# Fitting a helical minibinder to the loops of a YkuS protein

How can a pair of helices grip a surface made mostly of loops? This site on a YkuS family protein from Alkaliphilus mixes asparagines and backbone groups with a few nonpolar side chains. A binder must cover the greasy parts without leaving polar groups buried and unpaired.

Target sequence: MKKKVVVENTLEDVKNYYTKHGYNVNSLYFNDNINDINLDEYDAIVVNSINNLNIASNVKDSGKVVEAMGLAPHQVFEKMHERTRR

Starting binder, 83 residues: SRPAAEDRTVRQLSRQVDAFEKYVKEQKKKDGDEKDKEKLKKQLLIQLRLLEQIVRQERRKFGGSSRLRKLLKKLKRIGKLIQ

Co-folded model of the target and the binder:
Amino acid sequence: MKKKVVVENTLEDVKNYYTKHGYNVNSLYFNDNINDINLDEYDAIVVNSINNLNIASNVKDSGKVVEAMGLAPHQVFEKMHERTRR
Amino acid sequence: SRPAAEDRTVRQLSRQVDAFEKYVKEQKKKDGDEKDKEKLKKQLLIQLRLLEQIVRQERRKFGGSSRLRKLLKKLKRIGKLIQ
Repeated sequence: MKKKVVVENTLEDVKNYYTKHGYNVNSLYFNDNINDINLDEYDAIVVNSINNLNIASNVKDSGKVVEAMGLAPHQVFEKMHERTRR
Repeated sequence: SRPAAEDRTVRQLSRQVDAFEKYVKEQKKKDGDEKDKEKLKKQLLIQLRLLEQIVRQERRKFGGSSRLRKLLKKLKRIGKLIQ
């Protein structure tokens, strides 16, 4: 269990929620390239919306991207775990 | 609920727009040669267009929210800062 996530920097409430649940949280800033993330290092990559990012097919197909737009932090957390409980 | 989801979306997008504006202002203060400045401008305009696209998409979703309309106006002003 890695207990590491990447979260878009402006999602402060999501970052706080993950920190309270024992996760190591790394921020994704405007000048960072989501496609450079080492996918094996993280349980999830939380973004506001994939529709406004240049996301490569391997990142989209990894199953690790979680969209937070319109969701409360607990809903984002639940969505990540529902996806990864396989 | 739809009103709670709209409010959360507006707050989330507002934070992104405010952070982008701050970033634009910080980058504009930096000295650099003309080639570096043009590369920066191109990158900022790409990010601006992406933010405008998602705000417009969400505005359609929520029936023309006045709060999202205000965010579009702010993005237009940020575009002027980039120029």

All structures and binding effects here are inferred by computation, not observed. Each step mutates the incumbent, the best design so far, and is compared with it.

## Step 1: Arg8→Trp

Tried Arg8→Trp; modelled binding drops sharply. In the binder's first helix, Arg8 lies against target Gly70, Leu71 and Ala72. The tryptophan variant has no reliable pose, so a poor fit of its rigid ring is only a guess. Arg8 stays.

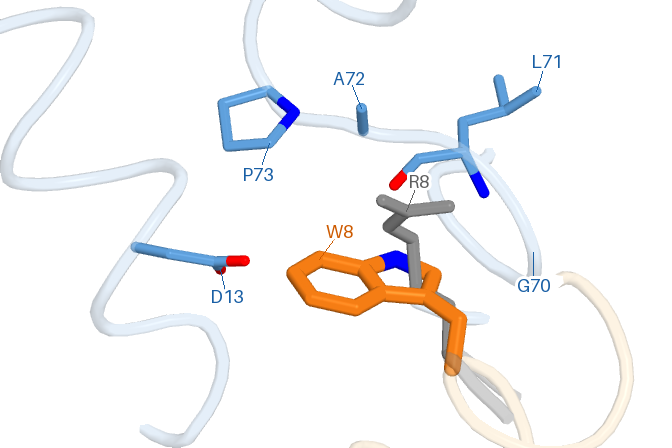
Arg8→Trp laid onto the earlier pose near target Gly70, Leu71 and Ala72, with the old side chain gray, the new one orange and target residues blue. Dashes in these pictures mark polar contacts in a single prediction; the text counts only contacts that most of the models share.

## Step 2: Gln53→Asn

With Gln53→Asn, the target is predicted to find an essentially unchanged partner. Neither amide holds a steady target contact from this spot on the second helix, so shortening it probably costs nothing. Gln53 remains.

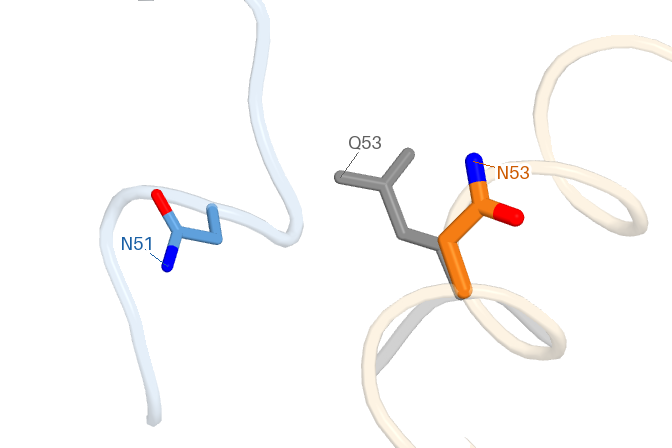
Gln53→Asn beside target Asn51.

## Step 3: Ile54→Thr

For this binder, Ile54→Thr greatly helps predicted binding. On the second helix, isoleucine contacts target Ser49, Asn52 and Met69; threonine keeps only Met69. However, binder Gln47 gains a hydrogen bond to the target's Asn52 backbone, binder Gln57 bonds to target Asn51, and binder Leu50 reaches target Leu53. A smaller, polar side chain seems to let the helix settle against this loop. The variant becomes the incumbent.

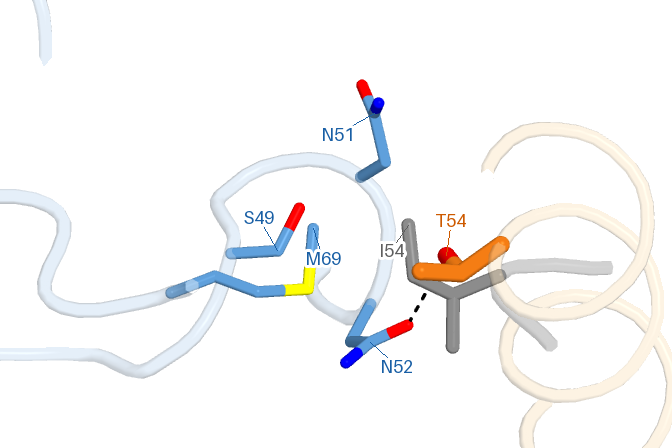
Ile54→Thr among target Ser49, Asn51, Asn52 and Met69.

## Step 4: Arg8→Leu

Tried Arg8→Leu; binding holds steady, per the model. Leucine covers the same target stretch, Gly70 to Ala72, suggesting that arginine's hydrocarbon stem matters more here than its charge. The incumbent keeps arginine.

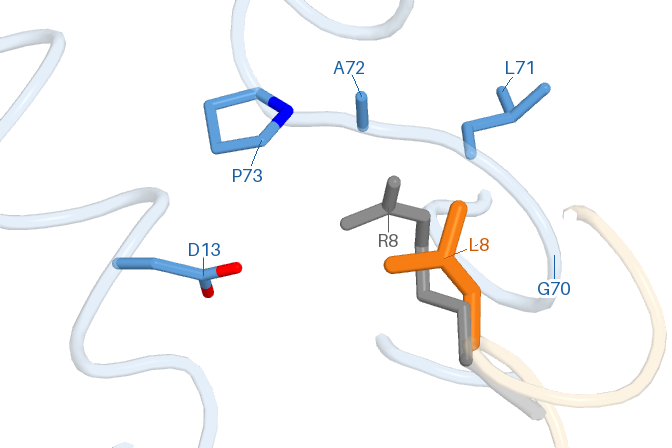
Arg8→Leu against target Gly70, Leu71 and Ala72.

## Step 5: Gln16→Leu

If Gln16→Leu is built into the first helix, the target should find a tighter partner, by prediction. Glutamine hydrogen-bonds to target Glu8, Asn48 and Asn52. Leucine gives up those bonds and rests on target Phe30 and Asn48, while binder Arg8 gains a bond to the target's Gly70 backbone. Covering the aromatic ring plausibly outweighs polar bonds that compete with water. Leu16 is carried forward.

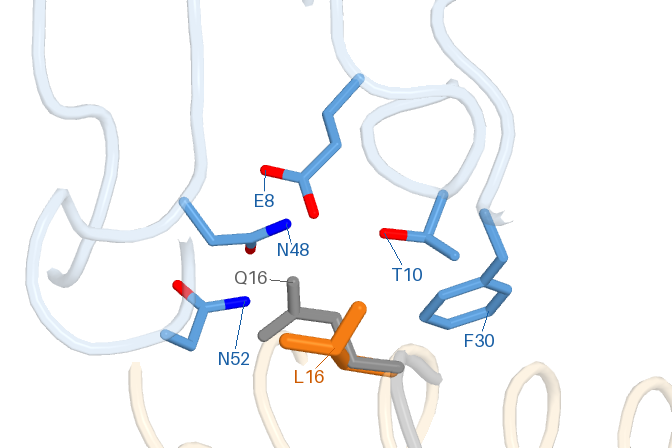
Gln16→Leu near target Glu8, Phe30, Asn48 and Asn52.

## Step 6: Leu16→Ala

Leu16→Ala severely hinders computed binding. Alanine only grazes target Thr10, abandoning Phe30 and Asn48, and binder Arg8 loses its backbone bond. A methyl group appears too short to fill this space, and leucine stays.

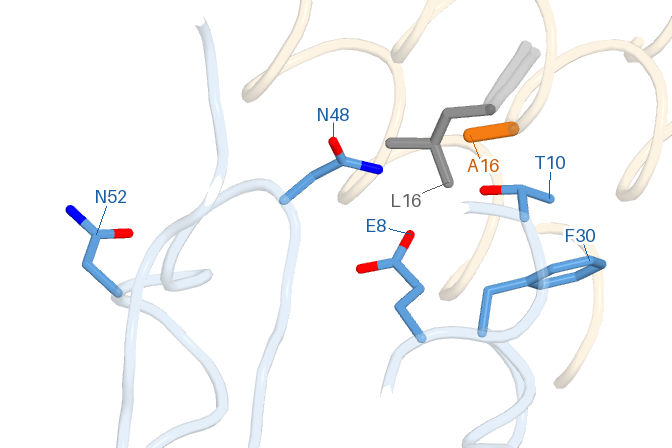
Leu16→Ala near target Thr10, Phe30 and Asn48.

## Step 7: Phe20→Leu

Tried Phe20→Leu; predicted binding drops. This first-helix position still touches target Phe30, but binder Leu16 and Ala19 lose their hold on it, and new contacts elsewhere do not compensate. The binder's ring may seat Phe30 where its neighbours can reach it. The mutation is dropped.

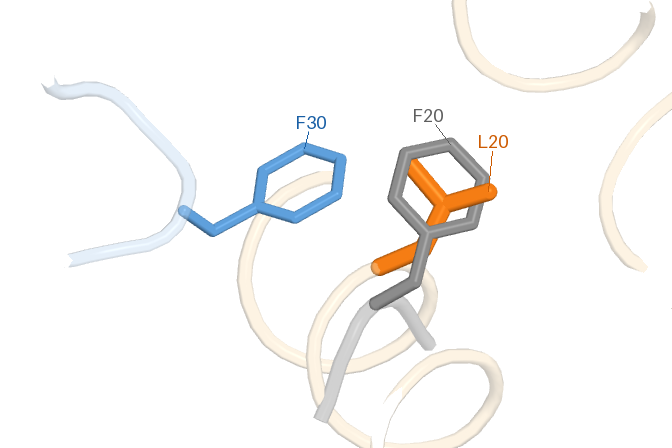
Phe20→Leu beside target Phe30.

## Step 8: Leu16→Lys

Given Leu16→Lys, the target meets a looser partner in the model. Lysine retains contact with target Phe30 and forms a salt bridge with Glu8, but leaves Asn48. The ion pair may not repay the cost of stripping water from its charges. Leu16 stands.

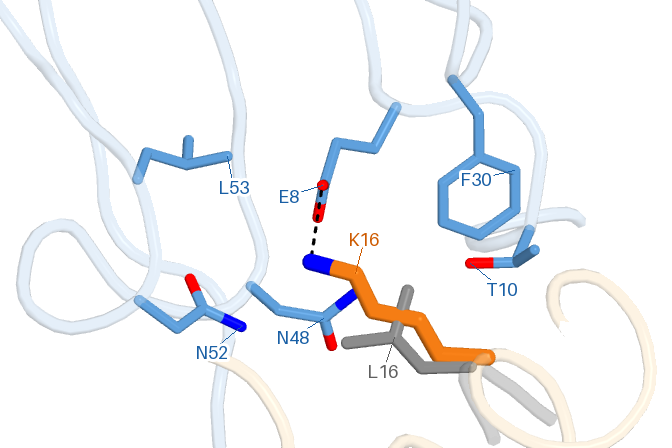
Leu16→Lys near target Glu8, Phe30 and Asn48.

## Step 9: Phe20→Tyr + Gln43→Lys

Together, Phe20→Tyr + Gln43→Lys help predicted binding. Tyrosine preserves the ring contact with target Phe30. On the second helix, Gln43 has no lasting target contact, whereas lysine hydrogen-bonds to target Asn31. That bond is a plausible contributor, but neither mutation is tested alone, so credit cannot be divided. Both enter the incumbent.

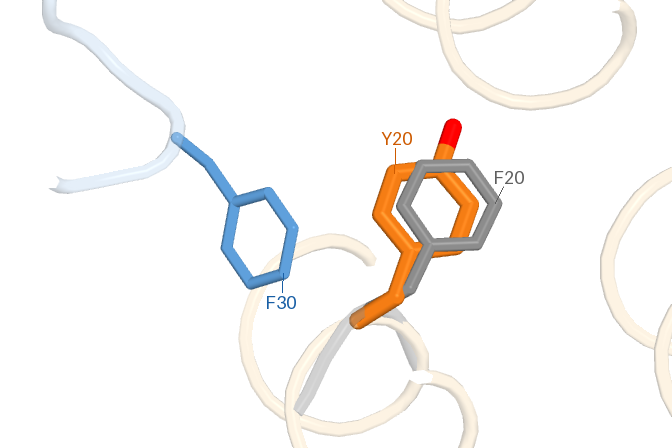
Phe20→Tyr beside target Phe30.

## Step 10: Leu51→Ile

Tried Leu51→Ile; modelled binding rises. Leucine makes no stable target contact from the second helix, and isoleucine merely brushes target Asn52. Binder Leu16 also shifts from target Asn48 to Asn52. These small changes do not clearly explain the gain. Ile51 is carried forward.

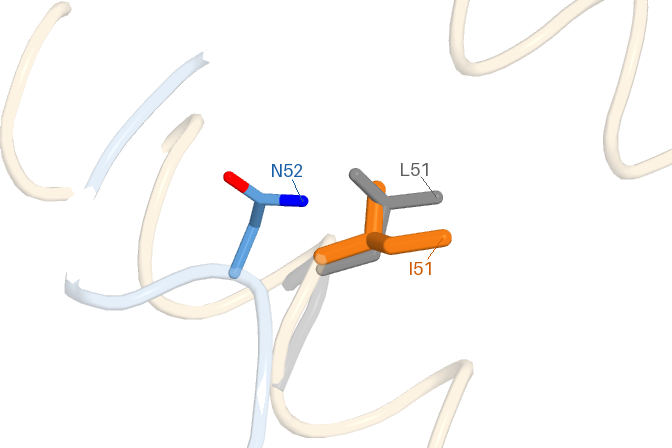
Leu51→Ile near target Asn52.

## Step 11: Tyr20→Leu

With Tyr20→Leu, the target is expected to find a much looser partner. Contact with target Phe30 survives, but binder Gln12 loses its hydrogen bond to the target's Leu71 backbone, and binder Tyr23 loses its bond to target Asn31. As in step 7, removing the ring disturbs other contacts, suggesting that it positions the helix. Tyr20 stays.

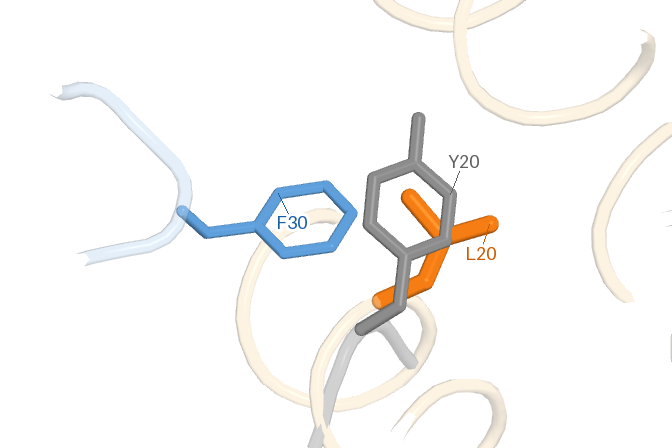
Tyr20→Leu against target Phe30.

## Step 12: Arg15→Ala

Arg15→Ala is computed to be binding-neutral. Both side chains only skim target Thr10 from the first helix, so arginine's length and charge seem dispensable. The incumbent is unchanged.

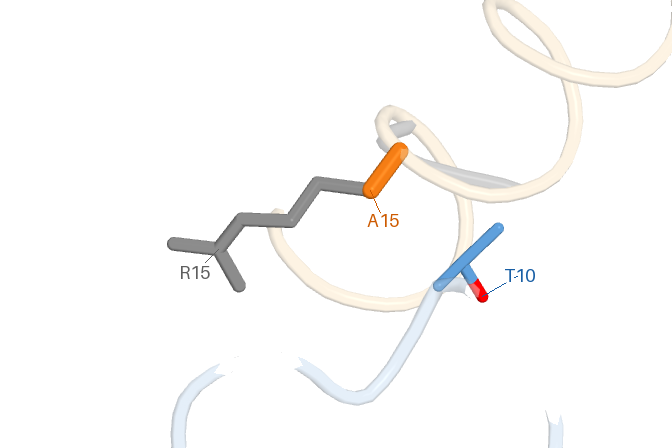
Arg15→Ala near target Thr10.

## Step 13: Thr54→Ile

Tried Thr54→Ile; binding falls steeply, per the model. In the incumbent, threonine lies against target Asn52 and hydrogen-bonds to its backbone. Isoleucine has no hydroxyl and contacts target Ser49 instead, while binder Leu16 and Leu50 both lose Asn52. This supports the reading of step 3, that the loop prefers a small polar neighbour. Thr54 is retained.

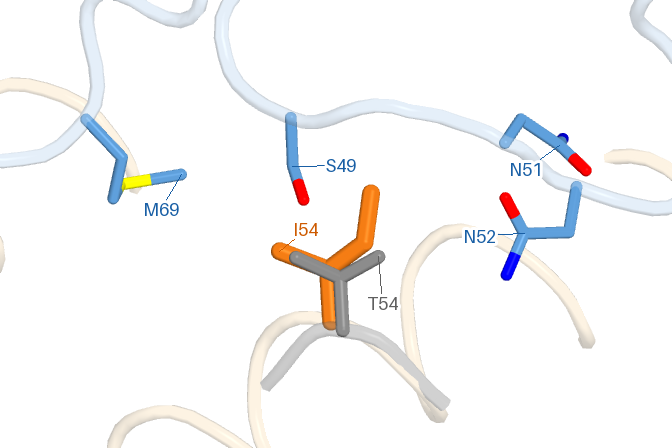
Thr54→Ile among target Ser49, Asn51, Asn52 and Met69.

## Step 14: Leu50→Ile + Glu58→Pro

If Leu50→Ile + Glu58→Pro go into the second helix, the predicted result is a far looser partner. Ile50 keeps target Asn52 and Asn54 but misses Leu53. Proline still touches target Met69, as glutamate does, yet binder Thr54 loses its hold on target Asn52. Proline may distort the helix, or isoleucine's branching may fit poorly; the pair cannot distinguish these. Neither is kept.

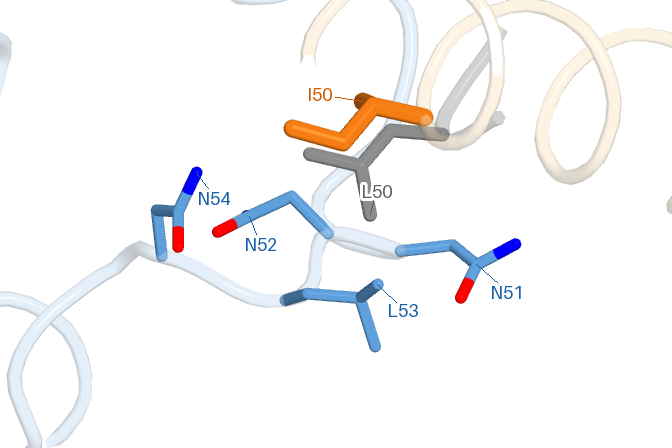
Leu50→Ile beside target Asn52, Leu53 and Asn54.

## Step 15: Leu50→Phe

For this binder, Leu50→Phe is neutral for predicted binding. The ring covers target Asn52, Leu53 and Asn54 as leucine does, and binder Gln53 adds a bond to the target's Asn51 backbone without evident benefit. There seems to be room for either large hydrophobe. Leu50 remains.

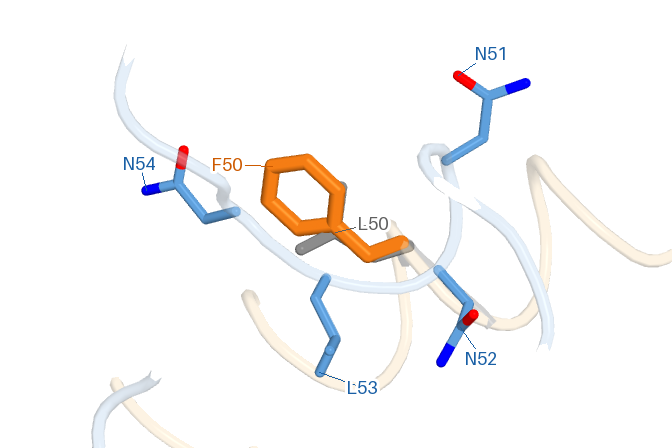
Leu50→Phe against target Asn52, Leu53 and Asn54.

## Step 16: Tyr20→Leu + Leu50→Asp

Tried Tyr20→Leu + Leu50→Asp; computed binding drops heavily. Leu20 still meets target Phe30, but Asp50 loses target Leu53 and Asn54, retaining only Asn52. Binder Thr54 and Gln12 each lose a bond to the target backbone. Tyr20→Leu alone causes a large predicted loss, so the aspartate's share is unknown. Both are discarded.

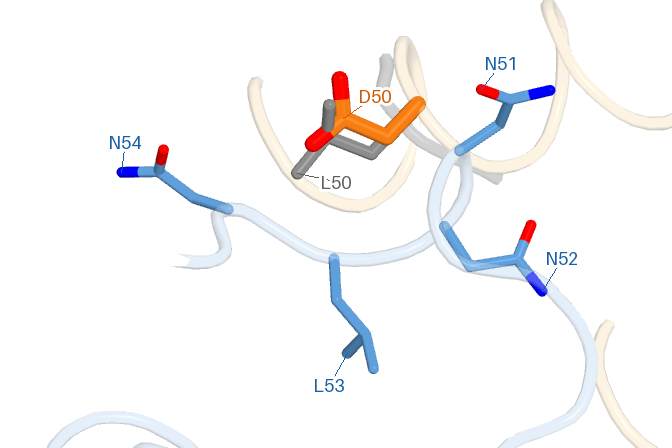
Leu50→Asp near target Asn52, Leu53 and Asn54.

## Step 17: Gln53→Ser

With Gln53→Ser, the model offers the target much the same partner. Glutamine's faint contact with target Asn51 disappears, consistent with the minor role suggested by step 2. Gln53 stays.

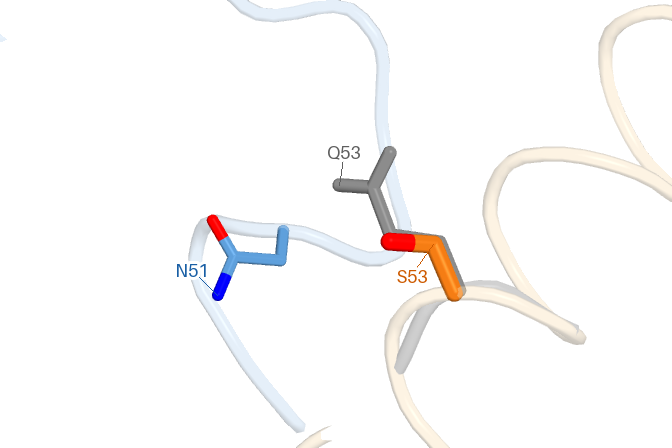
Gln53→Ser near target Asn51.

## Step 18: Asp33→Gly

Asp33→Gly neither helps nor hinders predicted binding. The position lies in a binder loop and makes no persistent target contact with either residue. The incumbent stands.

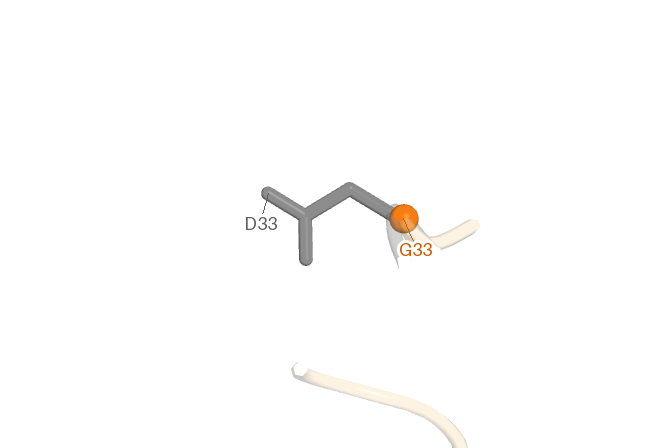
Asp33→Gly, with no target residue close enough to draw.

## What this target wants

The best design is the incumbent from step 10, carrying Gln16→Leu + Phe20→Tyr + Gln43→Lys + Leu51→Ile + Ile54→Thr. It has a confidently modelled interface and is predicted to bind far better than the start.

Final sequence: SRPAAEDRTVRQLSRLVDAYEKYVKEQKKKDGDEKDKEKLKKKLLIQLRLIEQTVRQERRKFGGSSRLRKLLKKLKRIGKLIQ

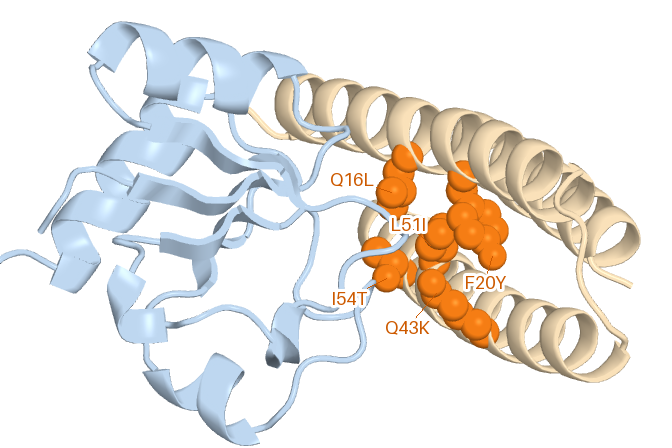
The final complex, with the target pale blue, the binder pale orange and side chains that differ from the start as orange spheres.

The predictions favor hydrophobic cover for target Phe30: leucine at binder position 16 and an aromatic ring at 20, flanked by Ala19 and Tyr23. Binder Tyr23 and Lys43 hydrogen-bond to neighbouring target Asn31, though their individual value is untested.

Along the target's Asn51–Asn54 loop, they favor a small hydrogen-bonding threonine at binder position 54, leucine or phenylalanine at 50, and, for unclear reasons, isoleucine at 51. Near target Met69, binder Gln12 bonds to the backbone while Thr9, Leu13 and Glu58 surround the methionine; none of these is varied alone. Binder position 8 accepts arginine or leucine, and 15, 33 and 53 tolerate the smaller residues tried.

The predictions argue against tryptophan at binder position 8, alanine or lysine at 16, leucine at 20 and isoleucine at 54. Ile50 with Pro58 is disfavored as a pair, and Asp50 appears only alongside a mutation that is already costly.